Mutating an antibody against a Saliphagus heavy-metal-associated domain

The target is a heavy-metal-associated domain-containing protein from Saliphagus, possibly just one domain of it: MNEYTVRVDGMECQGCERVIRSRLTDLPGVTDVVPDADTGEVRVYGDPTRDRIRETIVDAGYDPST

The starting antibody Fv has a heavy chain (HC) and a light chain (LC), each numbered sequentially: VH: QVQLVQSGAEVKKPGSSVKVSCKASGGSIYFSEVSWVRQAPGQGLEWMGWIIPHIGLTNYAQKFQGRVIITADESSNTAYMELNSLKSEDTAVYYCAKDRRRGRGGGGYSGFIGLDIWGQGTMVTVSS VL: DIVLTQTPLSLPVSLGDQASISCRSSQSLLLSNGNNLLHWYLQKPGQSPKLLIYKASNRASGVPDRFSGSGSGTDFTLKISRVEAEDLGVYFCSQDVTPYSITFGAGTKLELK

Co-folded model of the target and the binder:
Amino acid sequence: MNEYTVRVDGMECQGCERVIRSRLTDLPGVTDVVPDADTGEVRVYGDPTRDRIRETIVDAGYDPST
Amino acid sequence: QVQLVQSGAEVKKPGSSVKVSCKASGGSIYFSEVSWVRQAPGQGLEWMGWIIPHIGLTNYAQKFQGRVIITADESSNTAYMELNSLKSEDTAVYYCAKDRRRGRGGGGYSGFIGLDIWGQGTMVTVSS
Amino acid sequence: DIVLTQTPLSLPVSLGDQASISCRSSQSLLLSNGNNLLHWYLQKPGQSPKLLIYKASNRASGVPDRFSGSGSGTDFTLKISRVEAEDLGVYFCSQDVTPYSITFGAGTKLELK
């Protein structure tokens, strides 16, 4: 069980956090997602690849910067 | 401090539409989630939907899908809720409400703090 | 859909009493980081709702310390250590764990005996 931290530009509000959580939670192997608009970071738990996490964030309309 | 000021009370006939405005001051709604919540007389709170203006995304409660349109205008710093095909059971006070963007170090999972800022409410009465 | 069940629906009190209001969720509101996405609002007569407690136990700005929230997962409690006249009104719990929606409990009316 791994923990990934991804910085996300454009995640500015509670709604943004909910959208990002929903999209990443749907990825195979993800067990939990903890977005934080104040820090601009999303923590992802489970066994997804970093590439799949980043692709999902882009598809949701946001910009992963790490 | 951000304030939300809503348009005035309205009296409408069944079958018509209403559009309630919600103007923000002291901060921008563009980077916010703005929700609309209504309350029929003597009843509880009913969430209608939200908009996230900077990504152009809306979502509506299933009960209102097809009748409600939530929009926002960045230049006027105003959100709008339009409810169509009004019925007597739509008589309610309509609130806009939003999260507050907190500064750096907002305390853990700070983006999930609920609706911190509420407008004063707009009474919409639907009667023949 | 997450259902929030508040008890009691009406809570008659005398000023100075301790008051306790329950909110039970049909699904867990607990995230892996230990945060519960359960919030409490007070609506005084003729006013808009105001946020009292966020994430189960955190007092919003300006909320007196006689208000406290507790609980985790599915069972949550709001307590008022000594009720004052300004505390009268309707208390709502709410959750925003679900990704695209917000839900409210039915409310608990705190009123004088």
């Amino acid at each position: 069980m791994n923990e990934y931290t991804v910085r996300v530009d454009g995640m500015e509000c509670q709604g943004c956090e909910r959208v990002i959580r929903s999209r990443l939670t749907d990825l195979p192997g993800v067990t939990d997602v903890v977005p934080d608009a104040d820090t601009g970071e999303v923590r992802v738990y489970g066994d997804p690849t970093r590439d799949r996490i980043r692709e999902t964030i882009v598809d949701a309309g946001y910009d992963p910067s790490t | 401090q951000v304030q939300l000021v809503q348009s005035g009370a309205e009296v409408k006939k069944p079958g018509s539409s209403v559009k309630v405005s919600c103007k923000a001051s002291g901060g921008s709604i563009y980077f916010s989630e703005v929700s609309w919540v209504r309350q029929a007389p003597g009843q509880g709170l009913e969430w209608m939907g939200w908009i996230i203006p900077h990504i152009g995304l809306t979502n509506y409660a299933q009960k209102f899908q097809g009748r409600v349109i939530i929009t926002a205008d960045e230049s006027s710093n105003t959100a709008y809720m339009e409810l169509n095909s009004l019925k007597s059971e739509d008589t309610a006070v309509y609130y806009c409400a939003k999260d507050r963007r907190r500064g750096r170090g907002g305390g853990g999972y700070s983006g999930f703090i609920g609706l911190d800022i509420w407008g004063q409410g707009t009474m919409v009465t639907v009667s023949s | 859909d997450i259902v929030l069940t508040q008890t009691p629906l009406s809570l008659p009190v005398s000023l100075g009493d301790q008051a306790s209001i329950s909110c039970r969720s049909s699904q867990s509101l607990l995230l892996s980081n230990g945060n519960n996405l359960l919030h409490w609002y007070l609506q005084k007569p003729g006013q808009s709702p105001k946020l009292l407690i966020y994430k189960a136990s955190n007092r919003a700005s300006g909320v007196p310390d006689r208000f406290s929230g507790s609980g985790s997962g599915t069972d949550f409690t709001l307590k008022i250590s000594r009720v004052e006249a300004e505390d009268l009104g309707v208390y709502f719990c709410s959750q925003d764990v679900t990704p695209y929606s917000i839900t409210f409990g039915a409310g608990t009316k705190l009123e004088l005996k």

Every structure and binding outcome here is a computer prediction, not a measurement.

Should HC Glu33→Gln with HC Arg104→Lys be avoided? Yes, predicted binding drops. In the starting design, our first reference, HC Glu33 hydrogen-bonds to the backbone of target Gly15 and forms a salt bridge with target Arg18, while HC Arg104 only grazes target Asp38. Glutamine keeps the shape of glutamate but gives up its charge, so losing the salt bridge is a plausible cause. The new design cannot be placed reliably on the target, however, and either mutation could contribute.

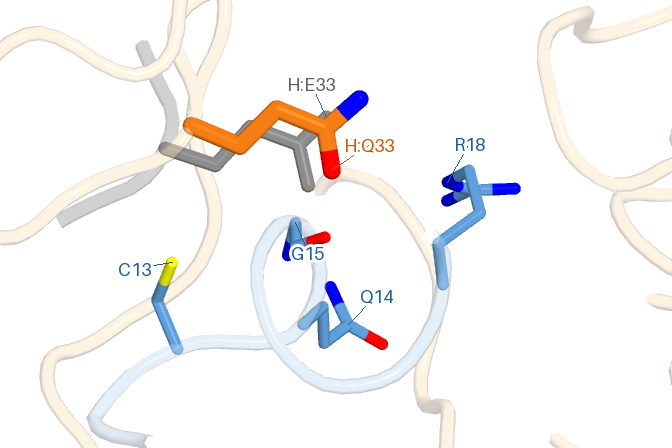
HC Glu33→Gln, with the old side chain in gray, the new one in orange, and target Cys13, Gln14, Gly15 and Arg18 in blue. Only one of the repeated predictions is pictured each time, with dashes for its possible hydrogen bonds; some don't hold up in repeat predictions, and the text doesn't count them.

Judge the design with HC Phe31→Leu and HC Tyr109→Ser: does binding drop? No, it is predicted to hold steady. HC Phe31 rests against target Glu12, whereas the smaller leucine just brushes target Glu12 and Cys13. HC Tyr109 has no lasting contact, and serine there scarcely reaches target Asp38. Neither aromatic ring seems essential, but with nothing gained, the reference stays.

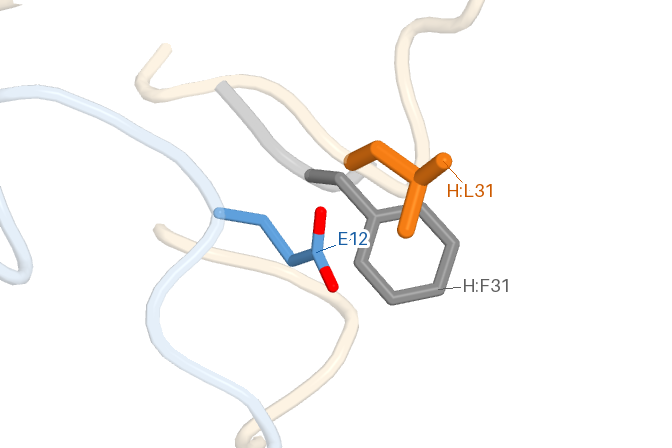
HC Phe31→Leu beside target Glu12.

What are HC Gly111→His and LC Ser32→Lys likely to do to binding? They are expected to diminish it. LC Ser32 hydrogen-bonds to target Asp32 through both backbone and side chain, and HC Gly111 skims target Gln14 and Glu17. Lysine near an aspartate sounds attractive, but it may be too long to replace serine's close fit, and histidine adds bulk where there was none. With no dependable model of the new complex, both explanations are guesses.

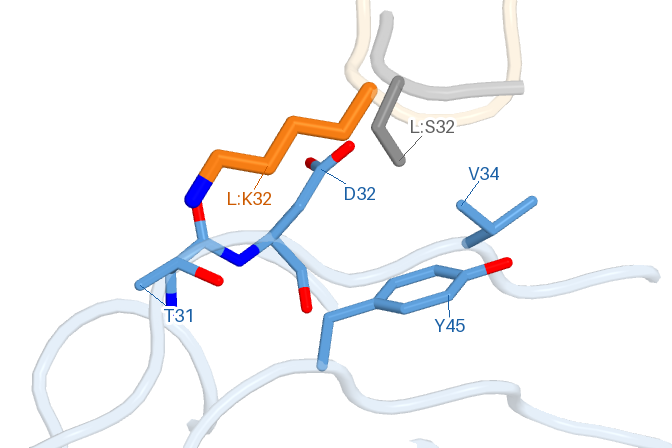
LC Ser32→Lys laid onto the reference pose, with target Thr31, Asp32, Val34 and Tyr45.

Gain, loss or no change from LC Thr98→Tyr and LC Pro99→Thr? A predicted loss. LC Thr98 lightly touches target Arg18, and LC Pro99 lies against Ser22 on the same target helix. Where their replacements sit is uncertain. Adding a large ring while removing proline's backbone constraint may reshape this part of CDR-L3, the third LC binding loop.

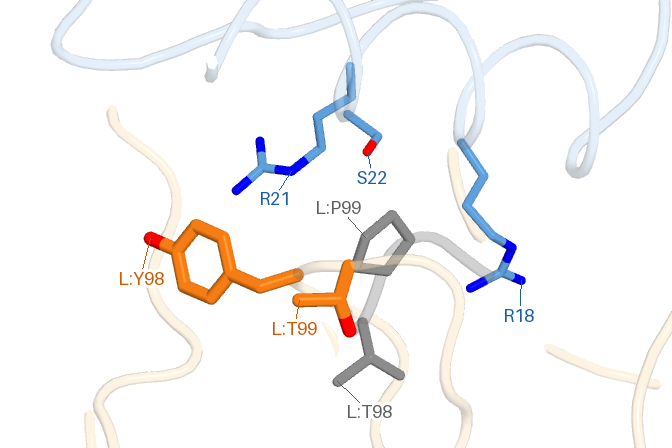
LC Thr98→Tyr and LC Pro99→Thr near target Arg18, Arg21 and Ser22.

Should HC Gly103→Asn with LC Leu31→Phe be avoided? Yes, computed binding falls. HC Gly103 makes only glancing contact with target Asp38, as LC Leu31 does with target Arg21 and Asp32. Such faint contacts do not explain the loss, and the new design yields no trustworthy bound structure to inspect.

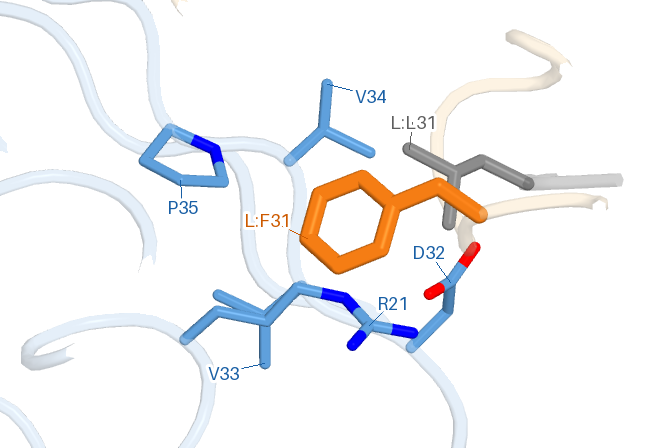
LC Leu31→Phe laid onto the reference pose, with target Arg21 and Asp32 through Pro35.

Consider HC Glu33→Asp with HC Trp50→Glu: does binding drop? Yes, in the prediction it does, and the binding geometry becomes uncertain. Aspartate keeps the charge of HC Glu33 but is one carbon shorter, perhaps too short to reach both Gly15 and Arg18 on the target. HC Trp50 sits at the fringe of target Arg18 and Val19, and trading its large ring for an acid could also disturb the antibody's own packing.

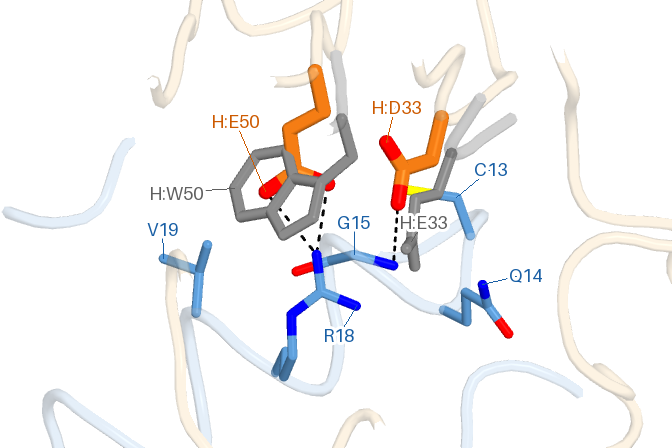
HC Glu33→Asp and HC Trp50→Glu with target Cys13, Gln14, Gly15, Arg18 and Val19.

What are HC Arg101→Glu and HC Gly108→His likely to do? Likely nothing: predicted binding is about the same, and the reference is kept. Reversing the charge at HC position 101 removes a salt bridge to target Glu12, while neither residue at HC position 108 holds a contact. LC Tyr100 also stops resting on target Ser22. Apparently not every salt bridge in a modelled interface carries much weight.

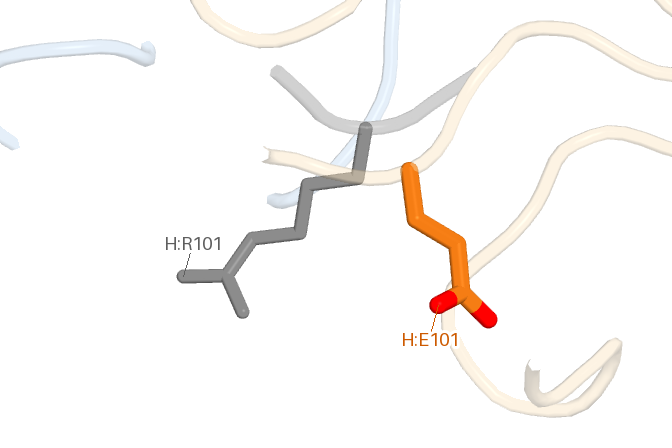
HC Arg101→Glu, with the old binder laid onto the new pose and no target residue close enough to draw.

Gain, loss or no change from HC Glu33→Asn and HC Tyr109→Phe? A loss in computed binding, with no clear placement on the target. Asparagine is neutral and shorter than glutamate, so it cannot reproduce the salt bridge to target Arg18. HC Tyr109 has no stable target contact and tolerated serine earlier, which points suspicion at HC position 33 without proving it.

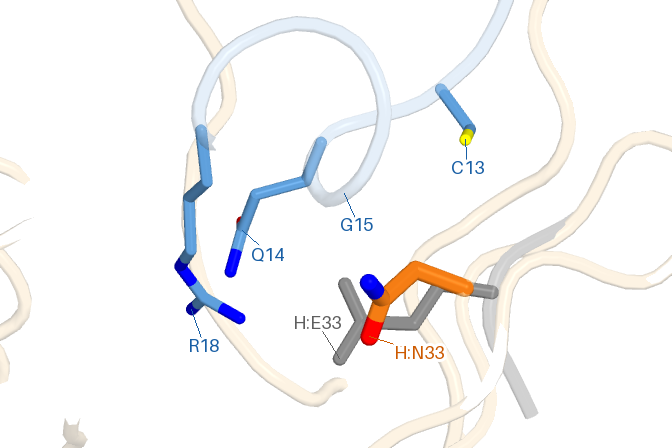
HC Glu33→Asn with target Cys13, Gln14, Gly15 and Arg18.

Should HC Phe112→Pro with HC Ile113→His be avoided? No, the pair boosts predicted binding. HC Phe112 lies against target Glu17 and Pro35 and makes a backbone hydrogen bond to that glutamate; proline gives these up and merely grazes target Gln14. At HC position 113, a backbone hydrogen bond to target Gln14 gives way to histidine packing against it. Elsewhere, HC Asp99 gains a hydrogen bond to target Gln14, and HC Ile55 reaches target Gly61. Proline may stiffen the CDR-H3 loop while polar histidine suits the glutamine, though their effects cannot be separated. Both carry forward in the new reference.

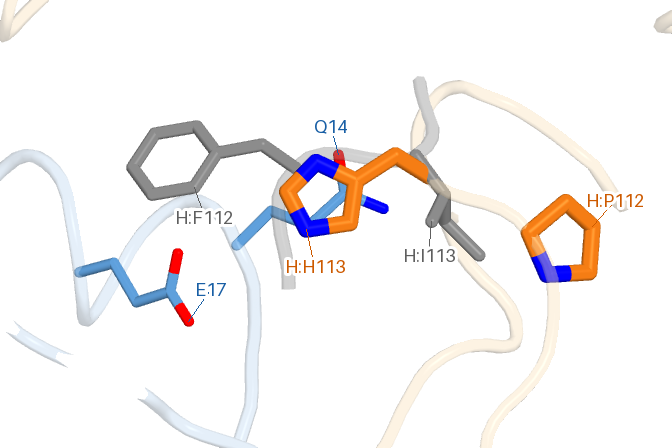
HC Phe112→Pro and HC Ile113→His near target Gln14 and Glu17, with the old binder laid onto the new pose.

Judge HC Phe31→Tyr with HC Gly114→Arg: does binding drop? Yes, it is predicted to drop sharply. HC Phe31 leans on target Glu12, and the backbone of HC Gly114 hydrogen-bonds to target Gln14. Tyrosine adds only a hydroxyl, but arginine brings a long, positive side chain into the neighborhood of target Arg18. Crowding and repulsion are plausible, although no reliable structure confirms them.

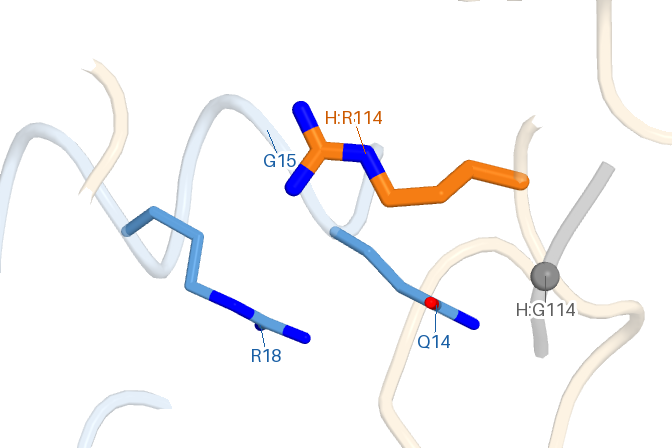
HC Gly114→Arg with target Gln14, Gly15 and Arg18.

What are HC Glu33→Leu and LC Thr98→Tyr likely to do to binding? They are expected to weaken it greatly. In the reference, HC Glu33 nestles against target Cys13 and Gly15, keeping its hydrogen bond and its salt bridge to target Arg18. Leucine's side chain can form neither bond. Tyrosine, replacing a threonine that skims the same arginine, was also part of an earlier loss. The new contacts are unresolved, and both mutations remain suspect.

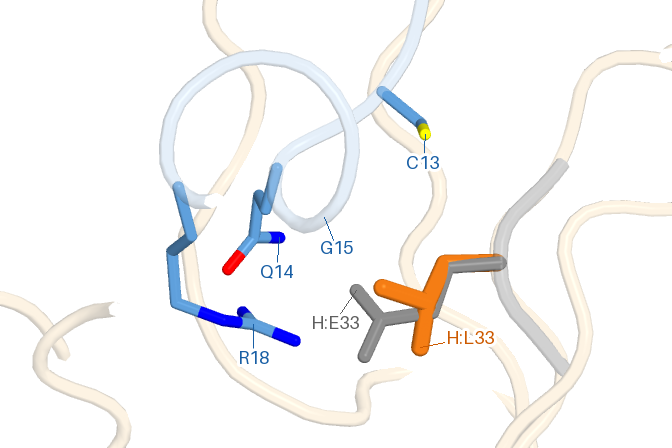
HC Glu33→Leu laid onto the reference pose, with target Cys13, Gln14, Gly15 and Arg18.

Gain, loss or no change from LC Asn33→Ser and LC Ile102→Thr? A large predicted gain. Locally, little changes: serine brushes target Val34 as asparagine did, and threonine loses isoleucine's faint contact with target Arg18. Farther away, HC Arg102 settles against target Glu12 and Ala37. Meanwhile HC Phe31 and HC Asp99 lose their packing against target Glu12 and Gln14, respectively, and HC Ser110 loses a hydrogen bond to target Asp38. The smaller side chains may let the loops sit differently, but the contacts do not account for so large a gain. This design becomes the reference.

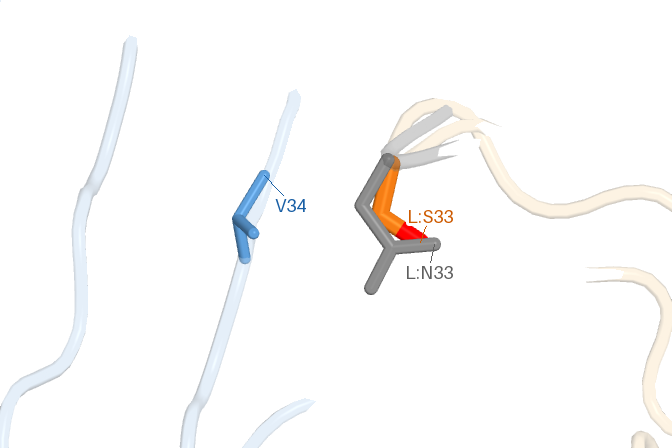
LC Asn33→Ser beside target Val34.

Should HC Ser32→Asn with HC Gly103→Pro be avoided? Yes, modelled binding falls steeply. HC Ser32 grazes target Cys13, and asparagine adds only a light touch on target Glu12. Proline loses glycine's slight contacts with target Ala37 and Asp38. Its neighbors change more: HC Arg102 loses both packing and a backbone-to-backbone hydrogen bond with target Glu12, and HC Arg101 switches its salt bridge from target Glu12 to Asp38. Proline may forbid a loop shape that glycine allows.

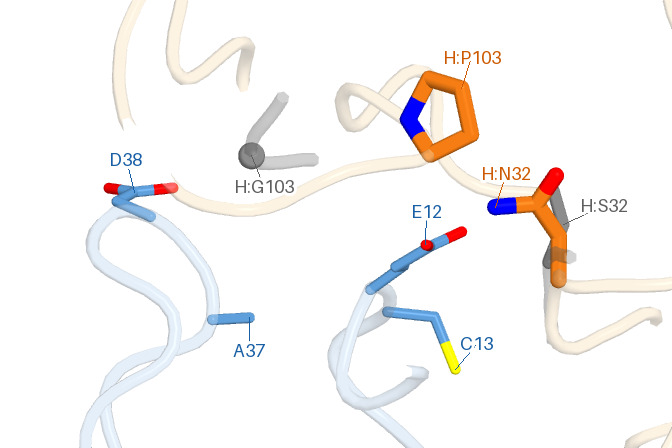
HC Ser32→Asn and HC Gly103→Pro with target Glu12, Cys13, Ala37 and Asp38.

Take HC Phe31→Asn with LC Asp96→Trp: does binding drop? Yes, the predicted drop is large. Tryptophan still lies against target Arg18, but aspartate's salt bridge to it is gone. Asparagine actually meets target Glu12 more fully than phenylalanine does in this reference, and LC Tyr100 gains a hydrogen bond to target Ser22. The likeliest reading is that these additions cannot make up for depriving the arginine of a negative partner.

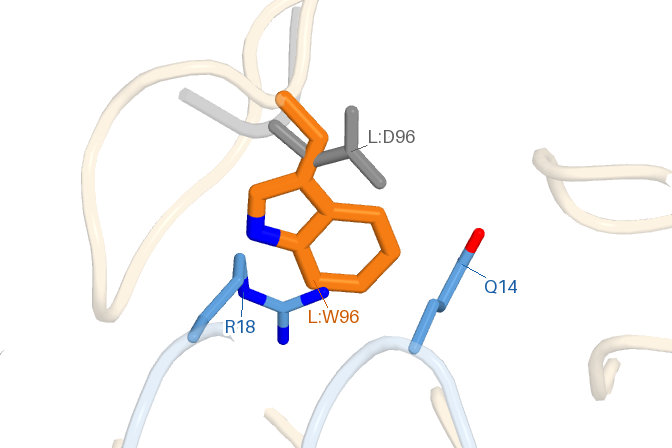
LC Asp96→Trp with target Gln14 and Arg18.

What are HC His113→Ile and LC Pro99→Ala likely to do? They should greatly diminish binding, according to the prediction. The restored isoleucine recovers its backbone hydrogen bond to target Gln14 in place of histidine's packing. LC Pro99 rests on target Arg18 and Ser22, whereas alanine rests on target Arg18 and Val19, and the backbone hydrogen bond from this position moves from target Arg18 to Ser22.

The whole antibody shifts, too. New contacts appear, including a salt bridge from HC Arg104 to target Asp36, but HC Ile52 leaves target Cys13, HC Ile55 leaves target Gly61, and HC Asp99 loses its bond to the backbone of target Gln14. Histidine, proline or both may help keep the antibody aligned.

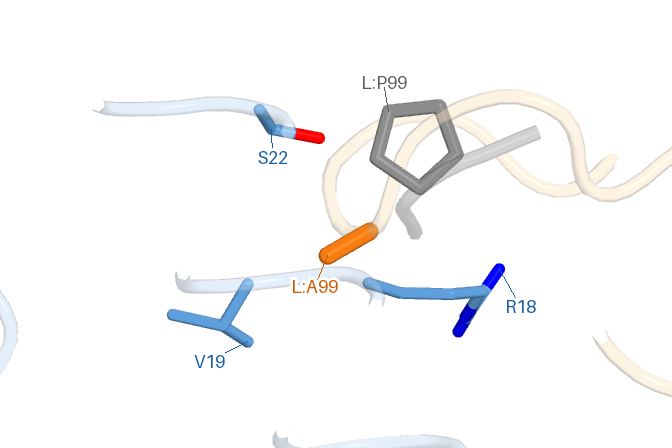
LC Pro99→Ala with target Arg18, Val19 and Ser22.

Gain, loss or no change from HC Phe31→Tyr and HC Ser32→Arg? A heavy loss in predicted binding. Both original residues lightly touch target Cys13, and the phenylalanine also skims target Glu12. Arginine could in principle pair with that glutamate, yet no convincing complex emerges. It may be too bulky here, though the tyrosine, present in an earlier large loss, cannot be cleared.

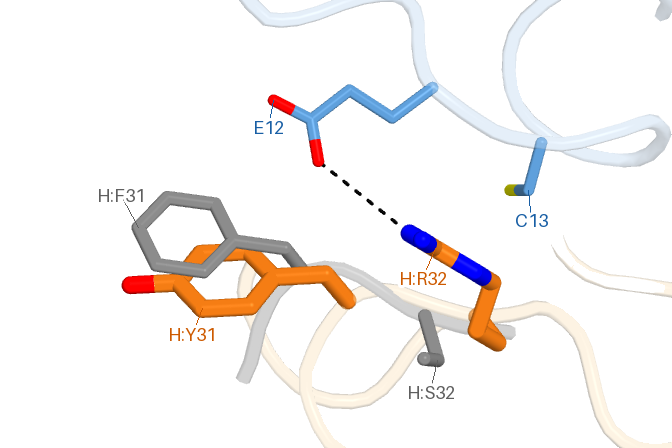
HC Phe31→Tyr and HC Ser32→Arg with target Glu12 and Cys13.

The best design carries HC Phe112→Pro, HC Ile113→His, LC Asn33→Ser and LC Ile102→Thr. Its interface is modelled with confidence, and it is predicted to bind far better than the start: VH: QVQLVQSGAEVKKPGSSVKVSCKASGGSIYFSEVSWVRQAPGQGLEWMGWIIPHIGLTNYAQKFQGRVIITADESSNTAYMELNSLKSEDTAVYYCAKDRRRGRGGGGYSGPHGLDIWGQGTMVTVSS VL: DIVLTQTPLSLPVSLGDQASISCRSSQSLLLSSGNNLLHWYLQKPGQSPKLLIYKASNRASGVPDRFSGSGSGTDFTLKISRVEAEDLGVYFCSQDVTPYSTTFGAGTKLELK

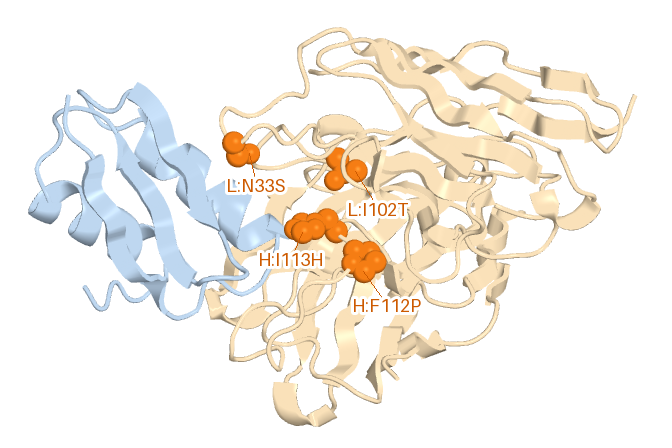
The final complex, with the target in pale blue, the binder in pale orange, and side chains that differ from the start as orange spheres.

So what does this target want? The predictions favor acidic partners for target Arg18, supplied by HC Glu33 and LC Asp96; every design that changes either fares worse. They favor surrounding target Gln14 with hydrogen bonds from HC Asp99 and HC Gly114 and packing from HC His113, next to HC Pro112. Hydrophobic HC Ile52, Ile55 and Leu57 cover the target around Cys13, Tyr62 and Val19, while positive HC Arg102 spans target Glu12 and Asp38. Small, polar LC Ser32 bonds to target Asp32, and LC Pro99 and Tyr100 lie along the target helix.

Because mutations come in pairs, advice on any one position is an inference. Still, the predictions favor small polar residues at LC positions 33 and 102, and keeping LC Pro99 and the glycines at HC positions 103, 111 and 114. They disfavor long, positive side chains at HC position 32, HC position 114 and LC position 32, even where a target acid lies nearby.